# Minibinder mutants against a NimA-like flavoprotein

The target is the nitroimidazole reductase NimA-like FMN-containing flavoprotein (pyridoxamine 5'-phosphate oxidase superfamily) from Actinomycetes.

Target sequence: MTTQQLSPTPRTTPTRGRNRQVDDRRRLMALLSDALVAHLGVLAGAHPVVLPTAFGVDASGPDDGGSLYLHGSVAAGWLAPALEQDVCVTVTELDGLVLARTGFHHSMNYRSAVVIGRPRRVTDLEERRRALDLIVDHMVPGRTVMLRPATRKELAATVVIALPLAEASMKQRDGGATLEPGDLDLTGWAGIVPVRRVASVPVTEDYVSEPVPEAVLRRVAELGRG

Starting binder sequence: MSERRRLSPASKRLLRRIAVQMARLGHLPRRDVRDNEAVPDVLIRGPDDDFWDVLEAAEVTEAETERLMRVLMRFDDDGLLGGNFFGLNLYHPD

This is the structural model for those sequences.
Amino acid sequence: MTTQQLSPTPRTTPTRGRNRQVDDRRRLMALLSDALVAHLGVLAGAHPVVLPTAFGVDASGPDDGGSLYLHGSVAAGWLAPALEQDVCVTVTELDGLVLARTGFHHSMNYRSAVVIGRPRRVTDLEERRRALDLIVDHMVPGRTVMLRPATRKELAATVVIALPLAEASMKQRDGGATLEPGDLDLTGWAGIVPVRRVASVPVTEDYVSEPVPEAVLRRVAELGRG
Amino acid sequence: MSERRRLSPASKRLLRRIAVQMARLGHLPRRDVRDNEAVPDVLIRGPDDDFWDVLEAAEVTEAETERLMRVLMRFDDDGLLGGNFFGLNLYHPD
């Protein structure tokens, strides 16, 4: 799989808003690095289930295009269906509201990705540990170095699955409001309301005497993306 | 009683096989071997090494270990095993 192309299949090729399509896989990986929450879609029995969840990414992972790691309880009801079907993972960052002089042209600025594929259950212990570390470190890079290792019991309670990143599409929008030539006589405000995710001052647990780690402070600044 | 606490016959047999070894190894009072709440509680709260020593003594297979972990999740009211390992599952429908 080449690392230069997104939308390699018909089901990952947009049919609307093609001007918003992103072809550069590096921009997909940047979005995945920036986003904190993914949504996993699975057909579970008679209906779909869409589960918000944390994730980790290994761009050099063993799956085509890199590996997207998800985790859950060994008791999770979505696990068996997910391993028996192609699933869908979405990641979205909202960057702005686009307010036009007409309702039809209201829009949003965003970066969003869709990944489709067949997950595999990760059974190799070293890969399982690495994947769980990636999921935790996705919250704060370097965090797992500060922690005790997971116990065997904790690992036995947990399932890790890997989704190849090869079959992915990404769209983005970063423009302003449209005004059609036929509407030039309209009045009223139009413009963009930028929307940004921010993190605030860390709240230390009552039982902790240590200062906030530098890695945590750095992450707060990064999530604020001034 | 909620579905979370109901045990299949296979799960009951597995718990009893484990509980017998727990008692033999001093991890559980003999009178509690048939206690469907005490046995999971000790397994959840007990030291990691004791857990695996008991499973080895009871000759629990890898597949049976997975079954056991699913059973223990139903009794893990305090989240000590973490039905959402690392606390990173943003939604758990159970």
């Amino acid at each position: 799989m080449t690392t230069q192309q997104l939308s390699p299949t018909p089901r990952t090729t947009p049919t609307r808003g093609r001007n918003r399509q992103v072809d550069d896989r590096r921009r997909l990986m940047a979005l995945l690095s920036d986003a904190l929450v993914a949504h996993l879609g699975v057909l579970a029995g008679a209906h779909p289930v869409v589960l918000p969840t944390a994730f980790g990414v290994d761009a050099s992972g063993p799956d085509d295009g890199g590996s997207l790691y998800l985790h859950g309880s060994v008791a999770a009801g979505w696990l068996a269906p997910a391993l028996e079907q192609d699933v869908c993972v979405t990641v979205t960052e909202l960057d702005g509201l686009v307010l036009a002089r007409t309702g039809f042209h209201h829009s949003m600025n965003y970066r969003s990705a869709v990944v489709i594929g067949r997950p595999r259950r990760v059974t190799d212990l070293e890969e399982r540990r690495r994947a769980l570390d990636l999921i935790v470190d996705h919250m704060v890079p370097g965090r797992t170095v500060m922690l005790r290792p997971a116990t065997r019991k904790e690992l036995a309670a947990t399932v890790v699955i890997a989704l190849p990143l090869a079959e992915a599409s990404m769209k983005q929008r970063d423009g302003g409001a449209t005004l059609e030539p036929g509407d030039l006589d309209l009045t009223g405000w139009a413009g963009i309301v930028p929307v940004r995710r921010v993190a605030s001052v860390p709240v230390t647990e009552d039982y902790v005497s240590e200062p906030v780690p530098e890695a945590v402070l750095r992450r707060v600044a990064e999530l604020g993306r001034g | 009683m909620s579905e979370r606490r109901r045990l299949s016959p296979a799960s009951k047999r597995l718990l009893r096989r484990i509980a017998v070894q727990m008692a033999r190894l001093g991890h559980l009072p003999r009178r509690d071997v048939r206690d469907n709440e005490a046995v999971p509680d000790v397994l959840i709260r007990g030291p990691d090494d004791d857990f695996w020593d008991v499973l080895e003594a009871a000759e629990v297979t890898e597949a049976e270990t997975e079954r056991l972990m699913r059973v223990l999740m139903r009794f893990d009211d305090d989240g000590l095993l973490g039905g959402n390992f690392f606390g990173l599952n943003l939604y758990h429908p159970d």

Every structure here is modelled, and every judgement of binding comes from scoring a predicted interface, with nothing measured.

## Helices 2 and 3 and the C-terminal loop

The first mutant is F51→D, in binder helix 3, where the phenylalanine lies against target K153. It scores far below the parent sequence, and the model cannot place it reliably. A carboxylate might seem a natural partner for lysine, but the ring probably covers the lysine's hydrocarbon stem in a way that a short, charged side chain cannot.

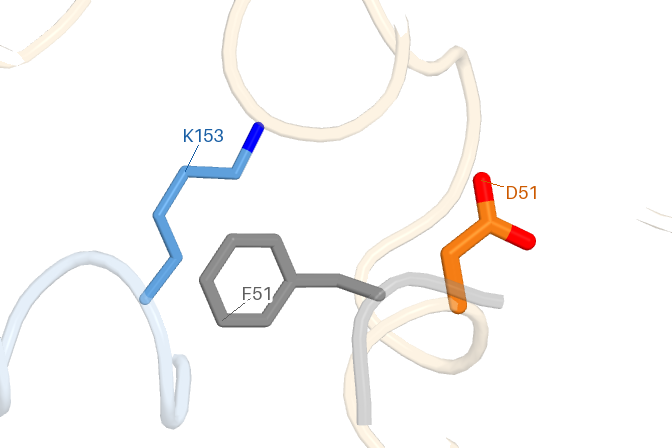
F51→D beside target K153, with the old side chain in gray, the new one in orange and target residues in blue. Only one of the repeated predictions is pictured each time, with dashes for its possible hydrogen bonds; the text counts only contacts that most of the models share.

E62→P/F85→P places prolines in helix 4 and the C-terminal loop. Binder E62 has no consistent partner, while F85 rests on target A150 and E154. This mutant scores about level with the parent sequence and is not kept. P62 still makes no lasting contact, but the backbone of P85 hydrogen-bonds to target H71, and binder F86 and P93 reach target A150 and L51, respectively. These new loop contacts may offset the loss of the aromatic ring.

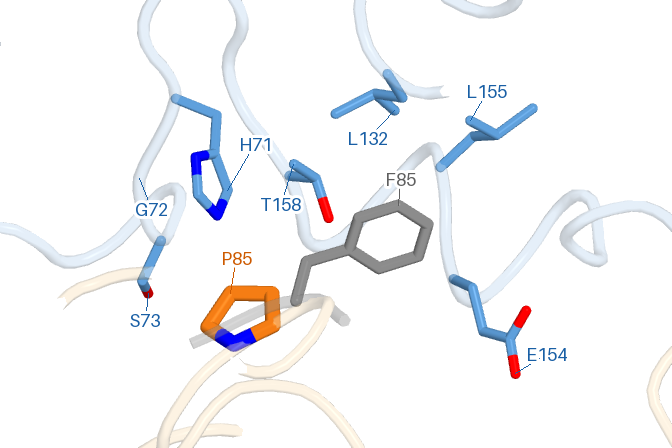
F85→P among target residues including H71, L132, E154 and T158.

L43→W alters a helix 2 residue whose backbone hydrogen-bonds to target K153. The mutant scores below the parent sequence and yields no dependable pose. Since the leucine meets the target through its main chain, the larger indole may be disturbing the binder's own packing.

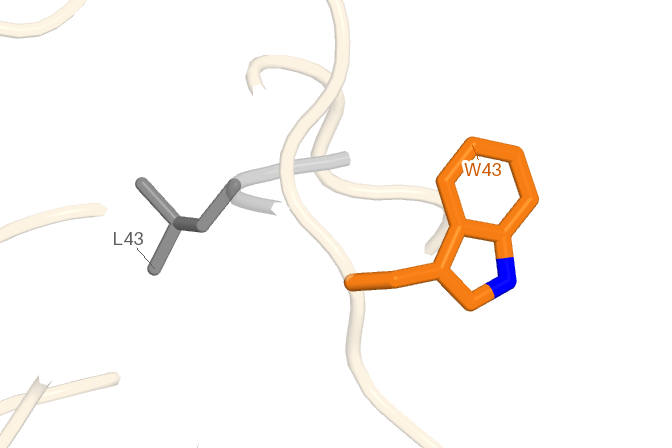
L43→W laid onto the parent's pose, with no target residue near enough to draw.

L43→E puts an acid at the same position, whose link to target K153 is that backbone bond. It too scores below the parent sequence, with its placement uncertain. That both bulk and charge do poorly suggests that leucine helps hold this stretch of backbone in position.

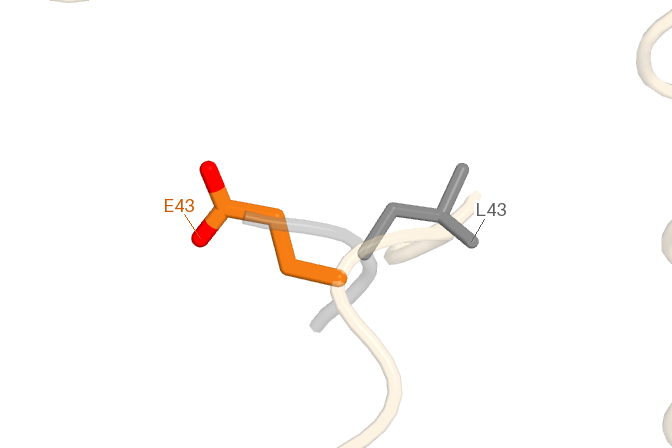
L43→E, with no target residue within drawing distance.

F51→G/E66→K/F85→L spans helix 3, helix 4 and the loop. Binder F51 touches target K153, E66 leans on target V74 and forms a salt bridge with target R121, and F85 meets target A150 and E154. The combination scores far below the parent sequence. There is no trustworthy pose to inspect. Removing the rings and setting a lysine opposite an arginine are plausible costs, but their shares cannot be separated.

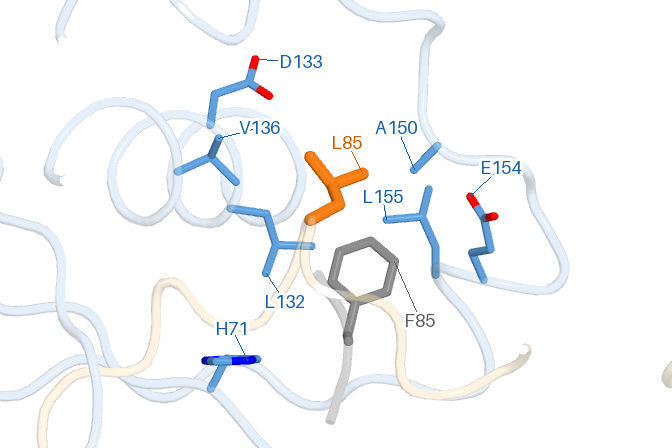
F85→L laid onto the parent's pose, near target residues including H71, V136, A150 and E154.

L88→N/L90→Q exchanges two loop leucines for amides. Binder L88 sits against target I135, V136 and M139, and L90 against target V37 and P52. The pair scores above the parent sequence and is carried forward. N88 now lies on target L51 and hydrogen-bonds to the backbone of target P52, while Q90 only grazes target A75 and A76. Such different partners suggest that the loop settles into another arrangement, though neither substitution can be credited alone.

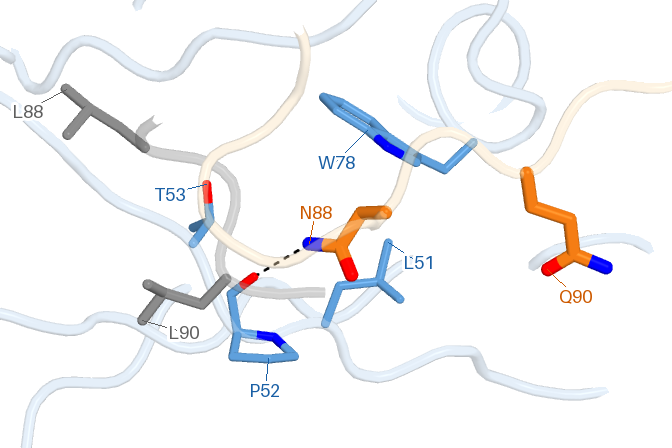
L88→N/L90→Q near target L51, P52, T53 and W78, with the old binder laid onto the new pose.

## Helix 4 and the target's alanine patch

In P47→R/M69→Q/R70→N, the original proline just brushes target K153. Binder M69 covers target A156 and A157, and R70 lies along target V74 and A75. The result scores far below the parent sequence. R47 finds no stable partner, Q69 stays on the alanines and adds a hydrogen bond to the backbone of target K153, and N70 retains only target A75. Binder Y91 also reaches target L51. Amides may be a poor match for this nonpolar surface despite the added bond, and losing the proline could loosen the loop before helix 3.

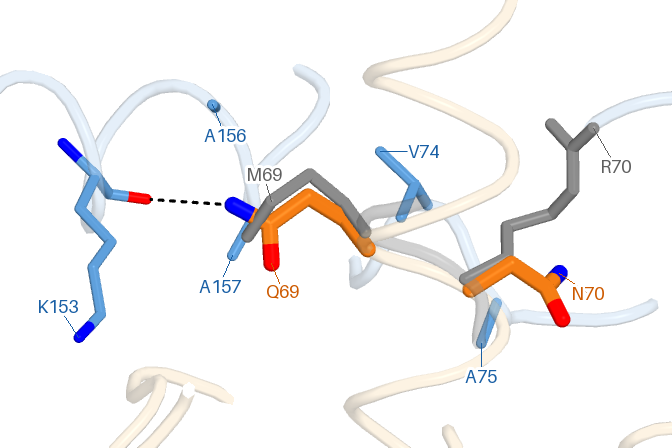
M69→Q/R70→N facing target V74, A75, K153, A156 and A157.

W52→Y/M73→I replaces a tryptophan that spans target R152, K153 and A156, along with a methionine resting on target A75. It scores below the parent sequence. I73 keeps the alanine contact, but Y52 touches only target R152, hydrogen-bonding to its backbone. Binder D48 gains contacts with target R152 and K153, while binder N88 and H92 lose their packing on target L51 and G77, respectively. The narrower reach of tyrosine is a likely cost, although isoleucine may contribute.

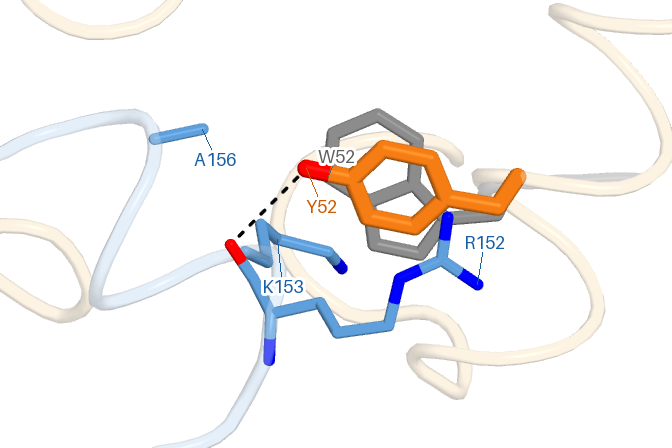
W52→Y beside target R152, K153 and A156.

M73→V changes only the methionine on target A75. This mutant scores above the parent sequence and takes its place. V73 itself makes just glancing contact with target S73, A75 and A157. However, binder Y91 now settles on target A75, and binder H92 forms a main-chain hydrogen bond with the backbone of that alanine. The smaller side chain seems to leave room for the binder's tail, so the benefit is probably indirect.

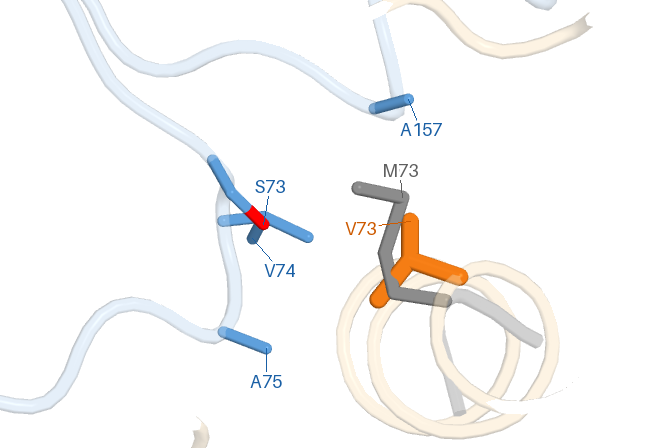
M73→V near target S73, V74, A75 and A157.

L43→Y/M69→I/Y91→S involves the leucine whose backbone bonds to target K153, the methionine over target A156 and A157, and the tyrosine on target A75. Together these substitutions score far below the parent sequence. Y43 and I69 keep their predecessors' partners, S91 hardly reaches target A75, and binder D48 adds packing against target K153. Losing the tyrosine ring may matter, as may another bulky residue at position 43, but the contacts alone do not explain so large a drop.

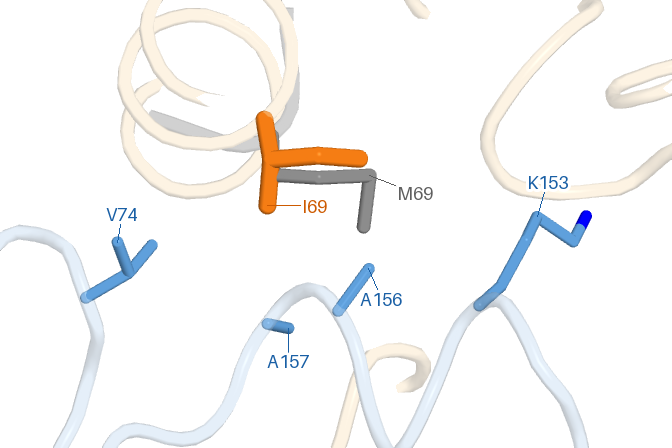
M69→I with target V74, K153, A156 and A157.

## Aromatic and charged contacts

F86→Y adds a hydroxyl to a loop ring that, in the current parent sequence, nestles against target V37, P52 and T53. The mutant scores below that parent. Of those partners, Y86 holds only P52. Binder V73 closes onto target A75, and binder R70 loses a hydrogen bond to the backbone of target V74. The site probably has no good place for a hydroxyl, which needs both space and a polar partner.

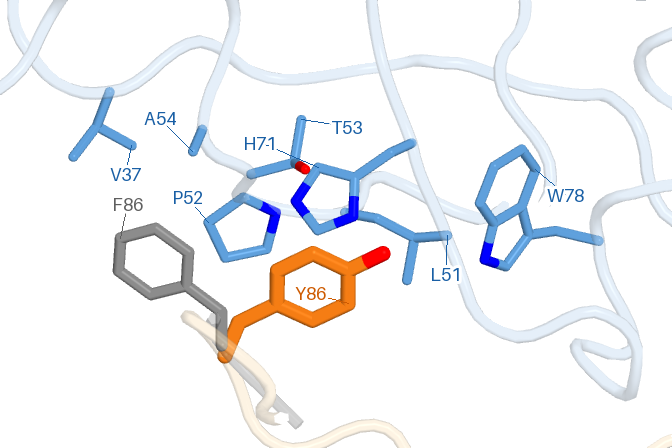
F86→Y among target residues including V37, P52, T53 and W78.

F51→D is now made in the current parent sequence, where the ring still lies against target K153. Once more it scores far below its parent, this time with a pose to examine. D51 touches the lysine and forms a salt bridge with it, yet the hydrogen bonds from the binder I44 backbone to target K153 and from binder D48 to target T151 disappear. The ring apparently supports the surrounding polar contacts, and a charge pair does not make up for their loss.

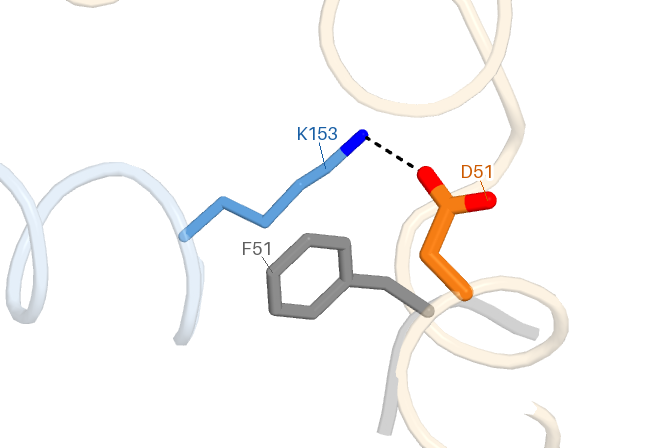
F51→D in the current parent sequence, next to target K153.

E66→A/R70→L removes two charges from helix 4. Binder E66 touches target V74 and pairs with target R121. Binder R70 lies on target V74 and A75 and bonds to the valine's backbone, but also sits near the like charge of target R121. The double mutant scores below the parent sequence. A66 has no persistent contact, while L70 keeps the packing without the hydrogen bond. Binder L81 gains target A157, but binder Y91 and H92 lose their hold on target A75. Any relief from repulsion seems to be outweighed by the lost polar and tail contacts.

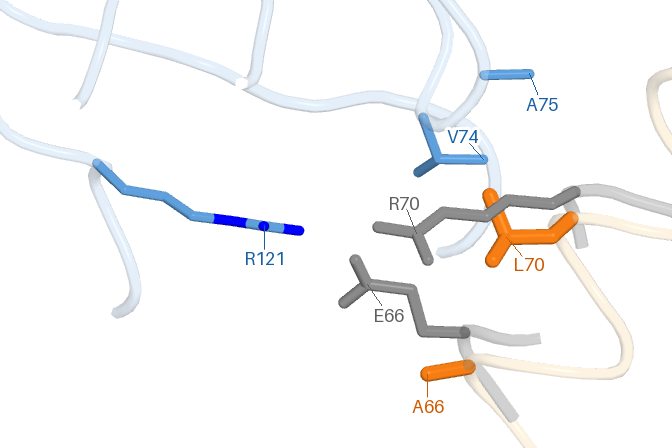
E66→A/R70→L opposite target V74, A75 and R121.

## Main-chain contacts

In G46→M/G83→N/H92→A, the original G46 and H92 use their backbones to hydrogen-bond with target K153 and A75, respectively, and G83 only skims target H71. The mutant scores above the parent sequence, and all three substitutions are kept. M46 and A92 preserve the backbone bonds, while N83 rests against target T158 and hydrogen-bonds to it. That is the most visible gain, but no mutant tests it separately.

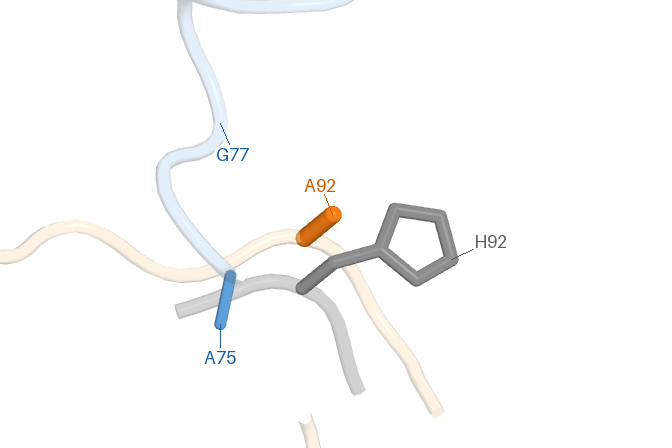
H92→A beside target A75 and G77.

I44→V trims a helix 2 residue whose backbone bonds to target K153. It scores roughly even with the parent sequence, so isoleucine stays. V44 maintains the bond, although binder N83 no longer packs against target T158. A contact made by the main chain plausibly tolerates so conservative a change.

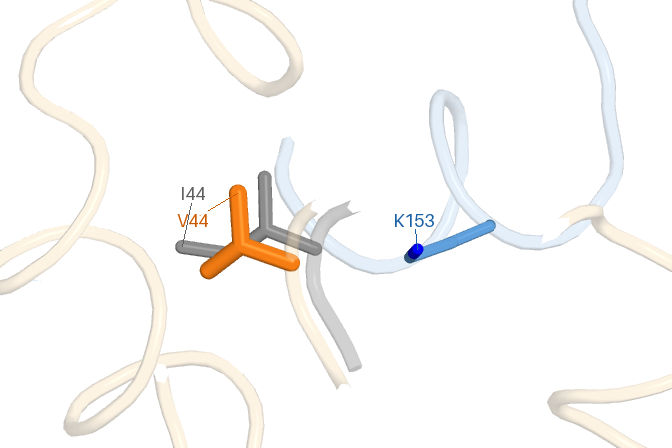
I44→V next to target K153.

## The interface as a whole

The best design in the series carries G46→M/M73→V/G83→N/L88→N/L90→Q/H92→A. It scores far above the starting sequence, and its interface is predicted with confidence.

Best binder sequence: MSERRRLSPASKRLLRRIAVQMARLGHLPRRDVRDNEAVPDVLIRMPDDDFWDVLEAAEVTEAETERLMRVLVRFDDDGLLGNNFFGNNQYAPD

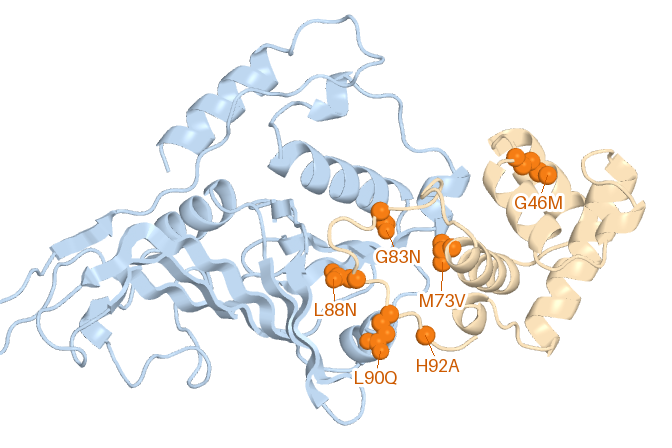
The whole final complex, with the target in pale blue, the binder in pale orange and side chains that differ from the start as orange spheres.

The predictions favor a binder that surrounds target K153 with backbone hydrogen bonds from positions 43, 44 and 46 and nonpolar packing from F51, W52 and L81, while D48 bonds to target T151. The evidence is strongest for keeping the ring at 51. On helix 4, the preferred design has methionine at 69 over target A156 and A157, an acid at 66 facing target R121, and arginine at 70 along target V74, though these positions are tested only in combinations. A compact valine at 73 is favored over methionine.

In the loop, the favored arrangement sets binder F85 against target A54, H71, I135 and M139, and binder F86 against target V37, P52 and T53. Amides at 83 and 88 supply hydrogen bonds, Y91 covers target A75, and the backbones of Q90 and A92 pair with those of target G77 and A75.

The predictions argue against aspartate at binder position 51, a bulky aromatic or an acid at 43, tyrosine at 86, and stripping the charges from 66 and 70 together. On this target, a new salt bridge or hydrogen bond is not expected to improve binding if it disrupts the packing and backbone bonds around it.